The target was the BREX system ATP-binding domain-containing protein from Klebsiella pneumoniae.

Target sequence: RRIHSSGGQARNLYSELMKNMSTRNKPDGNALLSVVERFVTEARKEADTDGSEVSSVIHKRLAALSDMVGGYDFAKVIDAFWRGHEQDNETLKSNAIRWLRGEYTTKTDARHDLDVRTIISDASFYDSLKLMSLFVRQAGYAVLLVSLDE

Starting minibinder: MVYRFRLKGRRAEIYEDEETGEPIFPAVRARSKEDARRIAEEAQEAGPESSPPVVLRIPEEILDALLEEEE

Backbone model:
């Protein structure tokens, strides 16, 4: 809100965060795929224990996101990543990750590729950061922001 | 709301969603690009495998704007 930008600038800031997301195994960035994979792996373990469907566990774990701005479609995209994995559909998996990185610029493409109605740029940068941070914690990570004067 | 704590002798801040009270993200201010890289490396080394760190680098003016967010 206090961040002055057009919708394109807010999406660019979000996309930069996704590009510099790093973990121990990916210290130079681009760790989003690893985070999504960890989340889905934990959902599969729970589903196996409970005798339930993985998609049901994914939506259960992400229920808090569904109440947040943009969270409903965020959860659908994570489920799409799982379906892509289940079906050996690398295009669907790749498109899910592209959406989560904020790389979709039109709702039409997002609807065609992922059956969602929104893109990341529909939410404010603050709302998008809240969604991402909560999701990363749900995937079992500890989030740390490092700020730099640029 | 900002909570402060220490990470390897550095102050860190936890930012809280004012509407829900949920912590959004802890933050550490780096002094340079080299300092930011060192902070990230230290966090990655210290983190347990059960809850490994994810590090996000942001411009400081964006962090400052988030601290002043009224909604």
């Amino acid at each position: 809100r206090r961040i002055h930008s057009s919708g394109g600038q807010a999406r660019n800031l979000y996309s930069e965060l996704m590009k510099n997301m790093s973990t121990r195994n990916k210290p130079d960035g681009n760790a989003l795929l690893s985070v999504v994979e960890r989340f889905v792996t934990e959902a599969r373990k729970e589903a196996d224990t409970d005798g339930s469907e993985v998609s049901s566990v994914i939506h259960k774990r992400l229920a808090a996101l569904s109440d947040m701005v943009g969270g409903y479609d965020f959860a659908k995209v994570i489920d799409a990543f799982w379906r892509g994995h289940e079906q050996d559909n690398e295009t669907l998996k790749s498109n899910a990750i592209r959406w989560l990185r904020g790389e979709y610029t039109t709702k039409t493409d997002a609807r065609h590729d992922l059956d969602v109605r929104t893109i990341i740029s529909d939410a404010s940068f603050y709302d998008s950061l809240k969604l991402m941070s909560l999701f990363v914690r749900q995937a079992g990570y500890a989030v740390l922001l490092v700020s730099l004067d640029e | 709301m900002v909570y402060r704590f220490r990470l390897k002798g550095r102050r860190a801040e936890i930012y809280e969603d004012e509407e829900t009270g949920e912590p959004i993200f802890p933050a550490v201010r780096a002094r340079s690009k080299e300092d930011a890289r060192r902070i990230a490396e230290e966090a990655q080394e210290a983190g347990p495998e059960s809850s490994p760190p994810v590090v996000l680098r942001i411009p400081e003016e964006i962090l400052d704007a988030l601290l002043e967010e009224e909604e």

None of these binders was made or tested; both the structures and the effects on binding are predictions.

The first variant, Lys33Tyr + Glu71Val, was predicted to be highly detrimental to binding. In the starting binder, Lys33 in the first helix rested against the target's Leu148, and the terminal Glu71 formed a salt bridge with target Arg1. Valine cannot supply that charge, but the variant could not be placed reliably on the target, so the cause stayed uncertain.

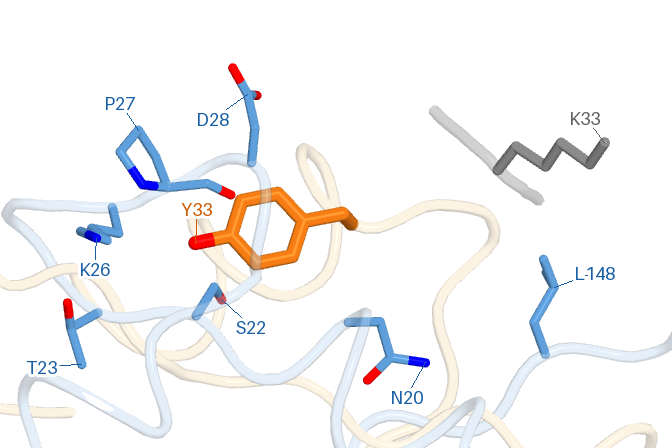
Lys33Tyr laid onto the earlier pose near target Leu148, with the old side chain gray, the new one orange and target residues blue. Here and below, any dashes link polar atoms that lie close in one sampled model; the text follows the consensus of the predictions, so the two can differ.

With Val55Ala + Ala65Pro, predicted binding was far weaker than for the starting design. The binder's Val55 had touched target Val146 and shared a backbone hydrogen bond with target Ser22, while its Ala65 lay against target Ile3. No dependable complex emerged. Alanine offers less nonpolar surface than valine, and proline tends to disrupt helices like the one holding position 65, so either could have contributed.

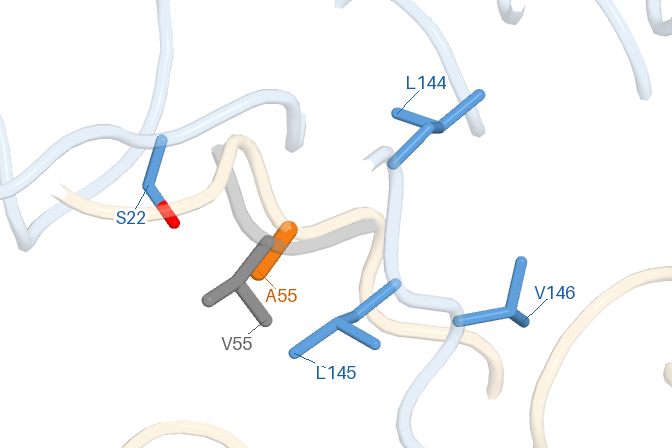
Val55Ala beside the target's Ser22, Leu144 and Val146.

With Phe25Tyr + Glu49Asp, the modelled binder engaged the target better than the starting design did. Phe25, on a binder strand, had contacted the target's Leu129, Val143 and Leu145; tyrosine, which adds a hydroxyl, kept only Leu145 in this model. In a binder loop, the shorter Asp49 preserved the salt bridge to target Arg24. A close approach of like charges, binder Glu61 and target Asp149, also disappeared, which may have helped. Both mutations were carried forward.

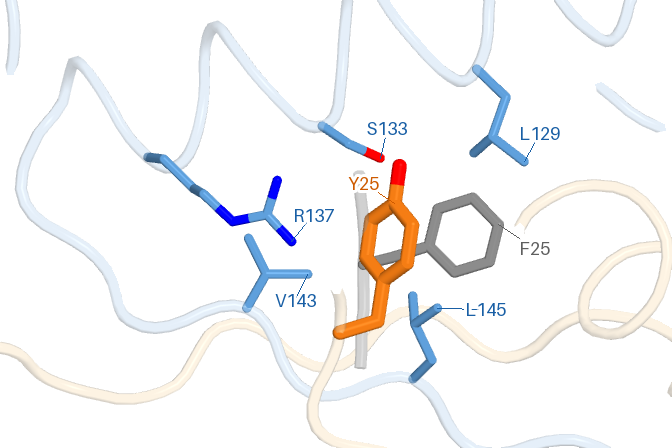
Phe25Tyr among the target's Leu129, Val143 and Leu145.

Ile58Val + Leu63Ile was strongly detrimental to computed binding. The binder's Ile58 had sat against target Leu145 and Ser147, with a backbone hydrogen bond to Val146, and its Leu63 had also met Ser147. The variant had no trustworthy placement. Both swaps preserve hydrophobic character, so size or branching may have mattered.

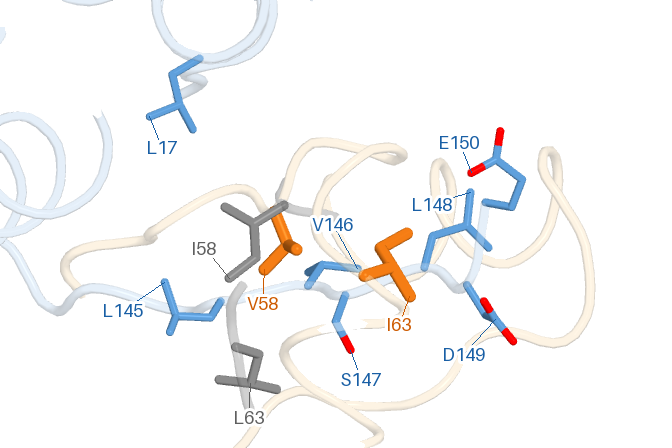
Ile58Val + Leu63Ile laid onto the earlier pose, near target Leu17, Leu145 and Ser147.

With Ser32Leu + Glu60Ile, binding was expected to be much weaker than for the best design so far. Binder Ser32 had only grazed target Leu148. Binder Glu60 had bonded to that residue's backbone and lain close to the target's similarly charged Asp149. Removing a repulsion might seem helpful, but the pair gave no reliable complex to explain the result.

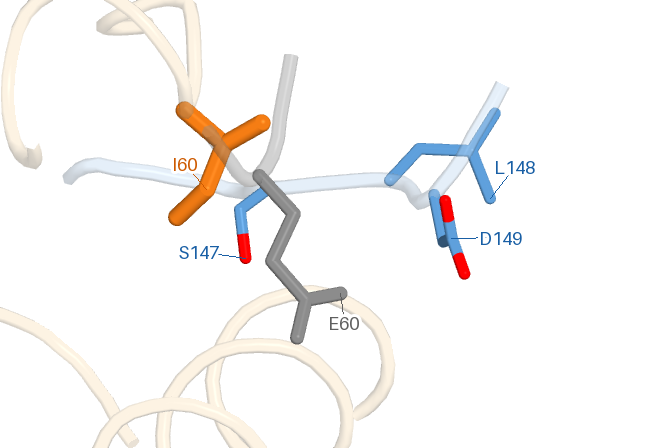
Glu60Ile overlaid on the earlier pose, beside target Ser147, Leu148 and Asp149.

With Pro26Phe + Val55Ile, predicted engagement was far better than for the best design so far. The binder's Pro26 had touched target Val143 and Leu144 and hydrogen bonded to the backbone of Leu145. Phe26 gave up that packing but bonded to the backbones of both Val143 and Leu145, plausibly because it has the amide hydrogen that proline lacks. Binder Ile55 kept the backbone bond to target Ser22 while its packing shifted from Val146 to Leu144, and binder Glu22 gained a salt bridge to target Arg137. Neither mutation was tried alone, and both were kept.

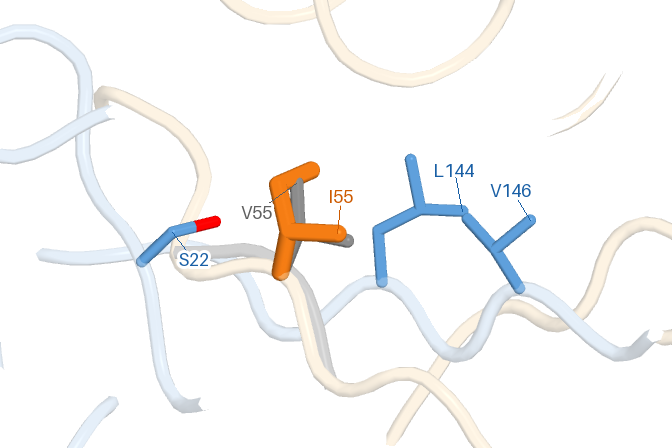
Val55Ile with the target's Ser22, Leu144 and Val146.

Pro23Lys + Ile58Leu was predicted to be very damaging to binding. In its binder loop, Lys23 retained proline's backbone hydrogen bond to target Arg137. In the best design so far, binder Ile58 touched target Leu17 and Ser147 and paired with the backbones of Val146 and Leu148. Leucine exchanged Ser147 for Leu145 and lost the Leu148 bond. The binder's first helix also loosened, with Lys33 leaving target Leu148 and Ile39 leaving target Val146.

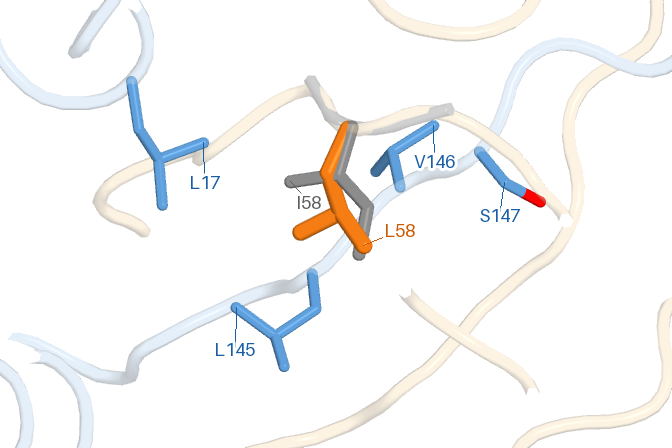
Ile58Leu among target Leu17, Leu145, Val146 and Ser147.

With Val28Ala + Ile62Val, computed binding fell far below that of the best design so far. Binder Ala28 maintained the backbone bonds to target Leu145 and Ser147. In the binder's second helix, Ile62 had reached a hydrophobic patch of target Ile3, Leu13 and Phe125, whereas the shorter valine reached only Phe125. The binder's Lys33 and Ile39 contacts vanished too, and gains elsewhere apparently did not compensate.

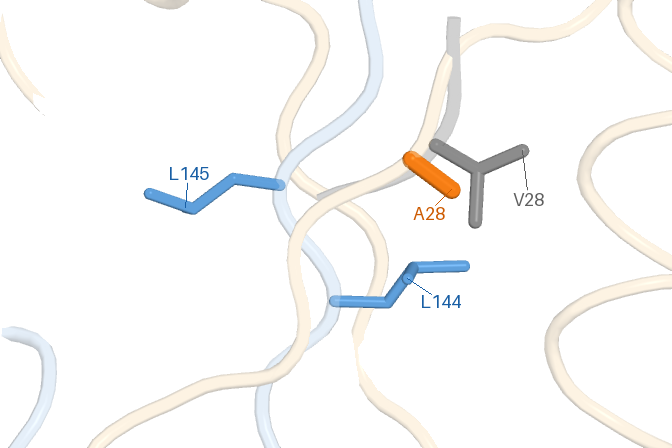
Val28Ala next to the target's Leu144 and Leu145.

With Glu18Pro + Ile58Leu, the target was engaged less well in the model than by the best design so far. Binder loop position 18 made no lasting target contact before or after. Binder Leu58 kept its backbone bonds but leaned on target Leu145 instead of Leu17 and Ser147. Leucine branches farther from the backbone than isoleucine, which may explain the shift.

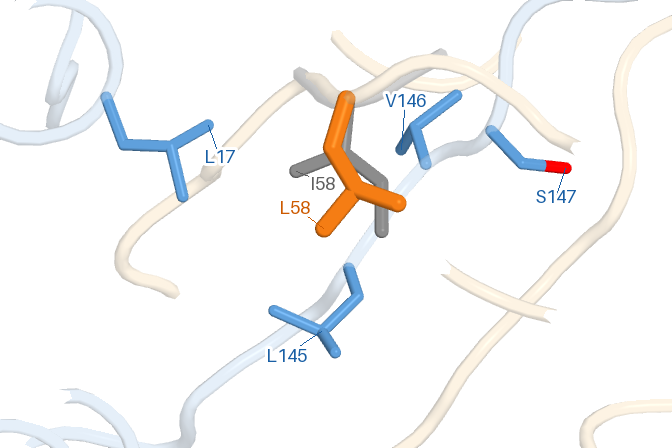
Ile58Leu beside target Leu17 and the strand from Leu145 to Ser147.

Val28Ala + Ile58Leu was severely detrimental to predicted binding. Binder Ala28 again preserved its backbone pairing, while Leu58 traded target Ser147 for Leu145 and lost its bond to target Leu148. The binder's Lys33 and Ile39 contacts went as well, and target Arg137 switched its salt bridge from binder Glu22 to Asp49, suggesting a wider rearrangement.

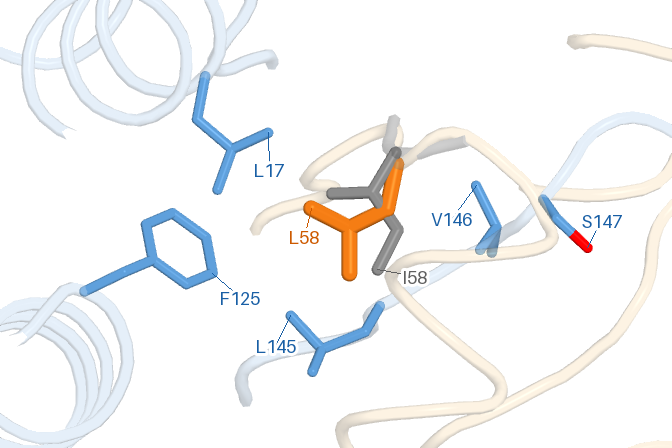
Ile58Leu with target Leu17, Phe125, Leu145 and Ser147.

With Pro48Leu + Ile58Leu, modelled binding was much weaker than for the best design so far. The binder's loop residue Pro48 had brushed target Arg24, and leucine there found no consistent partner. Binder Leu58 touched target Leu17 and Leu145 but lacked the Leu148 bond. The binder's Glu22, Lys33 and Ile39 contacts were lost again, perhaps through a similar rearrangement.

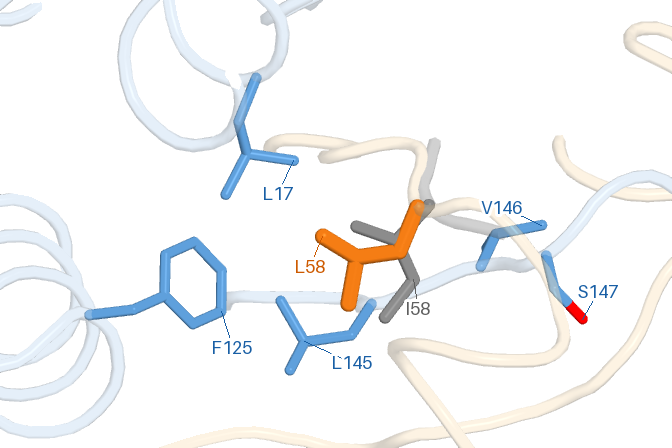
Ile58Leu near the target's Leu17, Phe125 and Leu145.

With Ile58Leu + Glu70Ala, the binder was expected to engage the target worse than the best design so far. Binder position 70 only skimmed target Tyr126 with either side chain. Binder Leu58 held its backbone bonds and its contact with target Ser147, but exchanged Leu17 for Leu145, possibly a poorer hydrophobic fit in this variant.

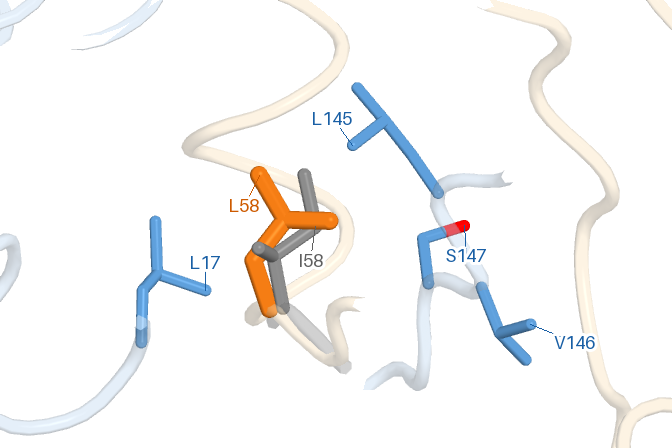
Ile58Leu alongside target Leu17, Leu145, Val146 and Ser147.

Lys33Arg + Leu66Asp was computed to be highly detrimental to binding. Binder Arg33 retained only a trace of lysine's contact with target Leu148. Binder Leu66 had nestled against target Tyr126 and Leu129, whereas aspartate merely grazed Phe125, and binder Ile62 lost its own contact with that ring. Placing a charge against a hydrophobic surface is a likely cause, though the mutations were not separated.

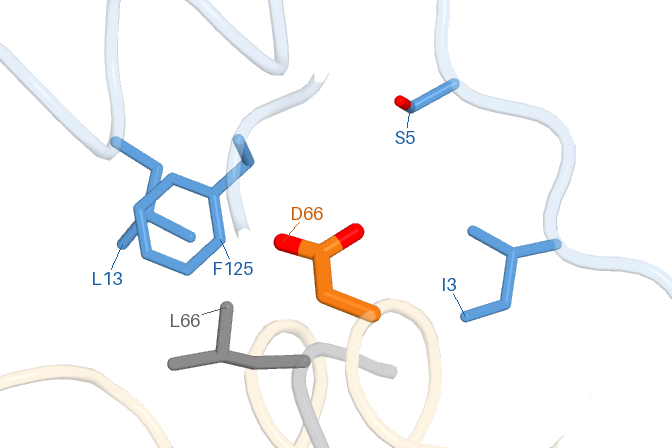
Leu66Asp near target Ile3, Leu13 and Phe125, with the old binder laid onto the new pose.

With Phe26Leu + Ser50Glu, predicted binding was about the same as for the best design so far. Binder Leu26 kept the backbone bonds to target Val143 and Leu145 and added contact with Leu144. Binder Ser50 had lightly touched target Arg38 and Gly140, and glutamate formed a backbone hydrogen bond to Arg38. Binder Ile58 lost its bond to target Leu148, so that loss can apparently be tolerated. The result suggests that position 26 needed an available amide more than an aromatic ring. Neither mutation was kept.

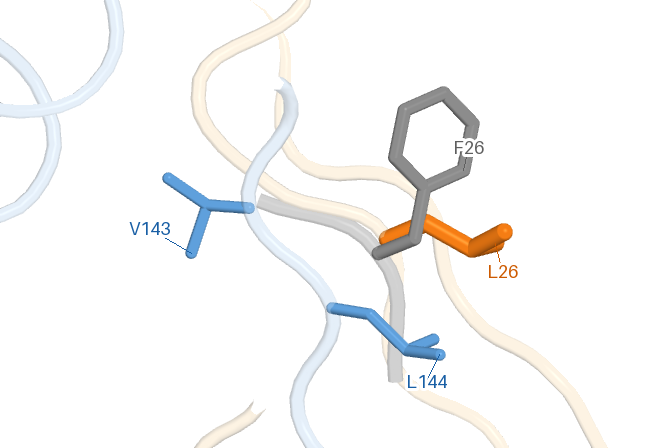
Phe26Leu beside the target's Val143 and Leu144.

With Pro53Ile + Ile58Leu, the modelled target was engaged about as well as by the best design so far. Binder position 53 made only glancing contacts before and after, including with target Ser22 and Tyr141. Binder Leu58 kept its backbone bonds and moved from target Leu17 and Ser147 to Leu145. The binder's Arg57 replaced its Gln44 in bonding to target Ser22, while its Gly47 and Asp49 released target Arg24. Ile53 may have offset a cost of Leu58, but the contacts do not show how. The pair was not adopted.

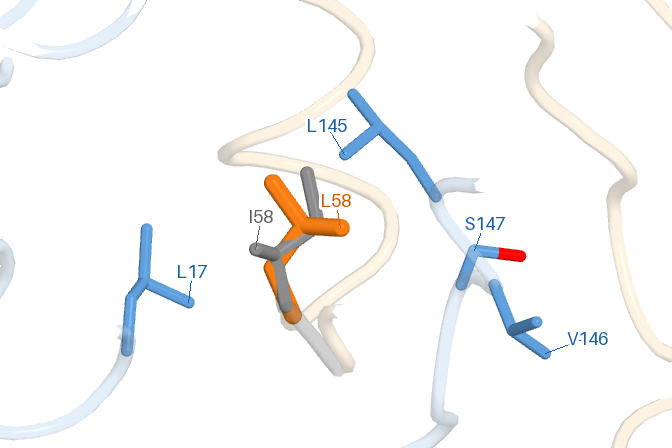
Ile58Leu with the target's Leu17, Leu145 and Ser147.

Arg29Ala + Gly47Ala was predicted to harm binding greatly. Binder position 29 stayed at the fringe of target Ser147. The binder's Gly47 had hydrogen bonded through its backbone to target Arg24, while alanine made no persistent contact. Binder Gln44 also lost target Ser22, and binder Glu69 lost target Tyr126. Since the previous variant tolerated losing the Arg24 bond, the cause may have been a loop shape requiring glycine, or a role for Arg29 within the binder.

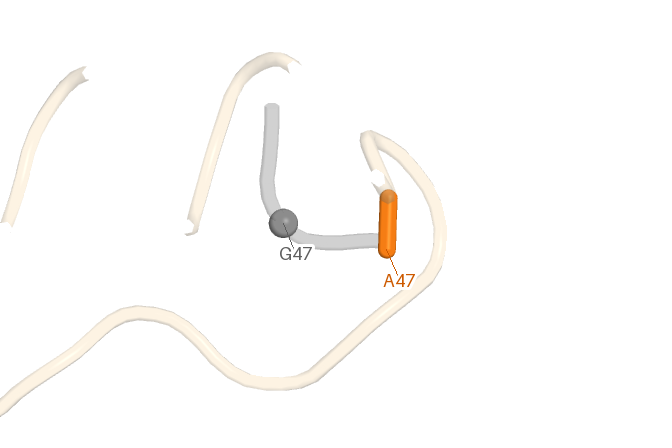
Gly47Ala with the old binder laid onto the new pose and no target residue near enough to draw.

The best design overall carried Phe25Tyr + Pro26Phe + Glu49Asp + Val55Ile. It was predicted to bind far better than the start, with a confidently modelled interface.

Final sequence: MVYRFRLKGRRAEIYEDEETGEPIYFAVRARSKEDARRIAEEAQEAGPDSSPPVILRIPEEILDALLEEEE

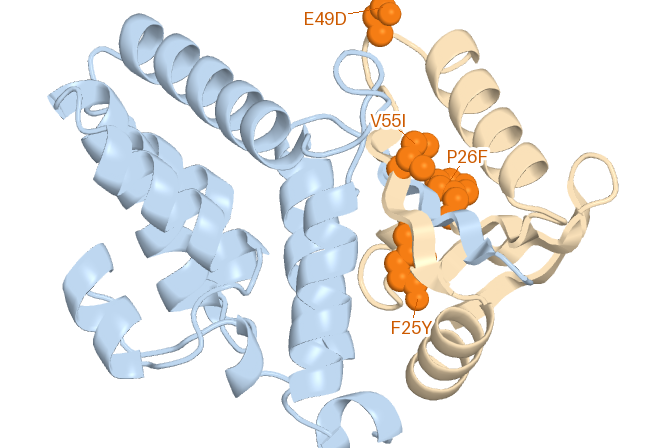
The final complex, with the target pale blue, the binder pale orange and the mutated side chains as orange spheres.

The predictions favor a binder that pairs its backbone with the target's strand from Ala142 to Leu148, using binder positions 26, 28 and 30 along with 52, 54, 56, 58 and 60. At position 26, phenylalanine or leucine appears to serve where proline cannot donate a hydrogen bond. Substantial, largely nonpolar side chains accompany this pairing: the binder's Tyr25, Ile39, Val54, Ile55, Leu56 and Ile58. Isoleucine is the safest choice at 58, since variants with leucine or valine never improved predicted binding and usually weakened it.

Beyond the strands, the models favor bulky hydrophobic residues at binder positions 62 and 66, facing target Ile3, Leu13, Phe125, Tyr126 and Leu129, and a binder loop with Gly47 and an acidic residue at 49 near target Arg24. Because mutations came in pairs, the cautions are inferences: avoid shrinking binder positions 28, 55 or 62, putting a charge at 66 or proline in the second helix, and disturbing the target contacts of binder Lys33 and Ile39.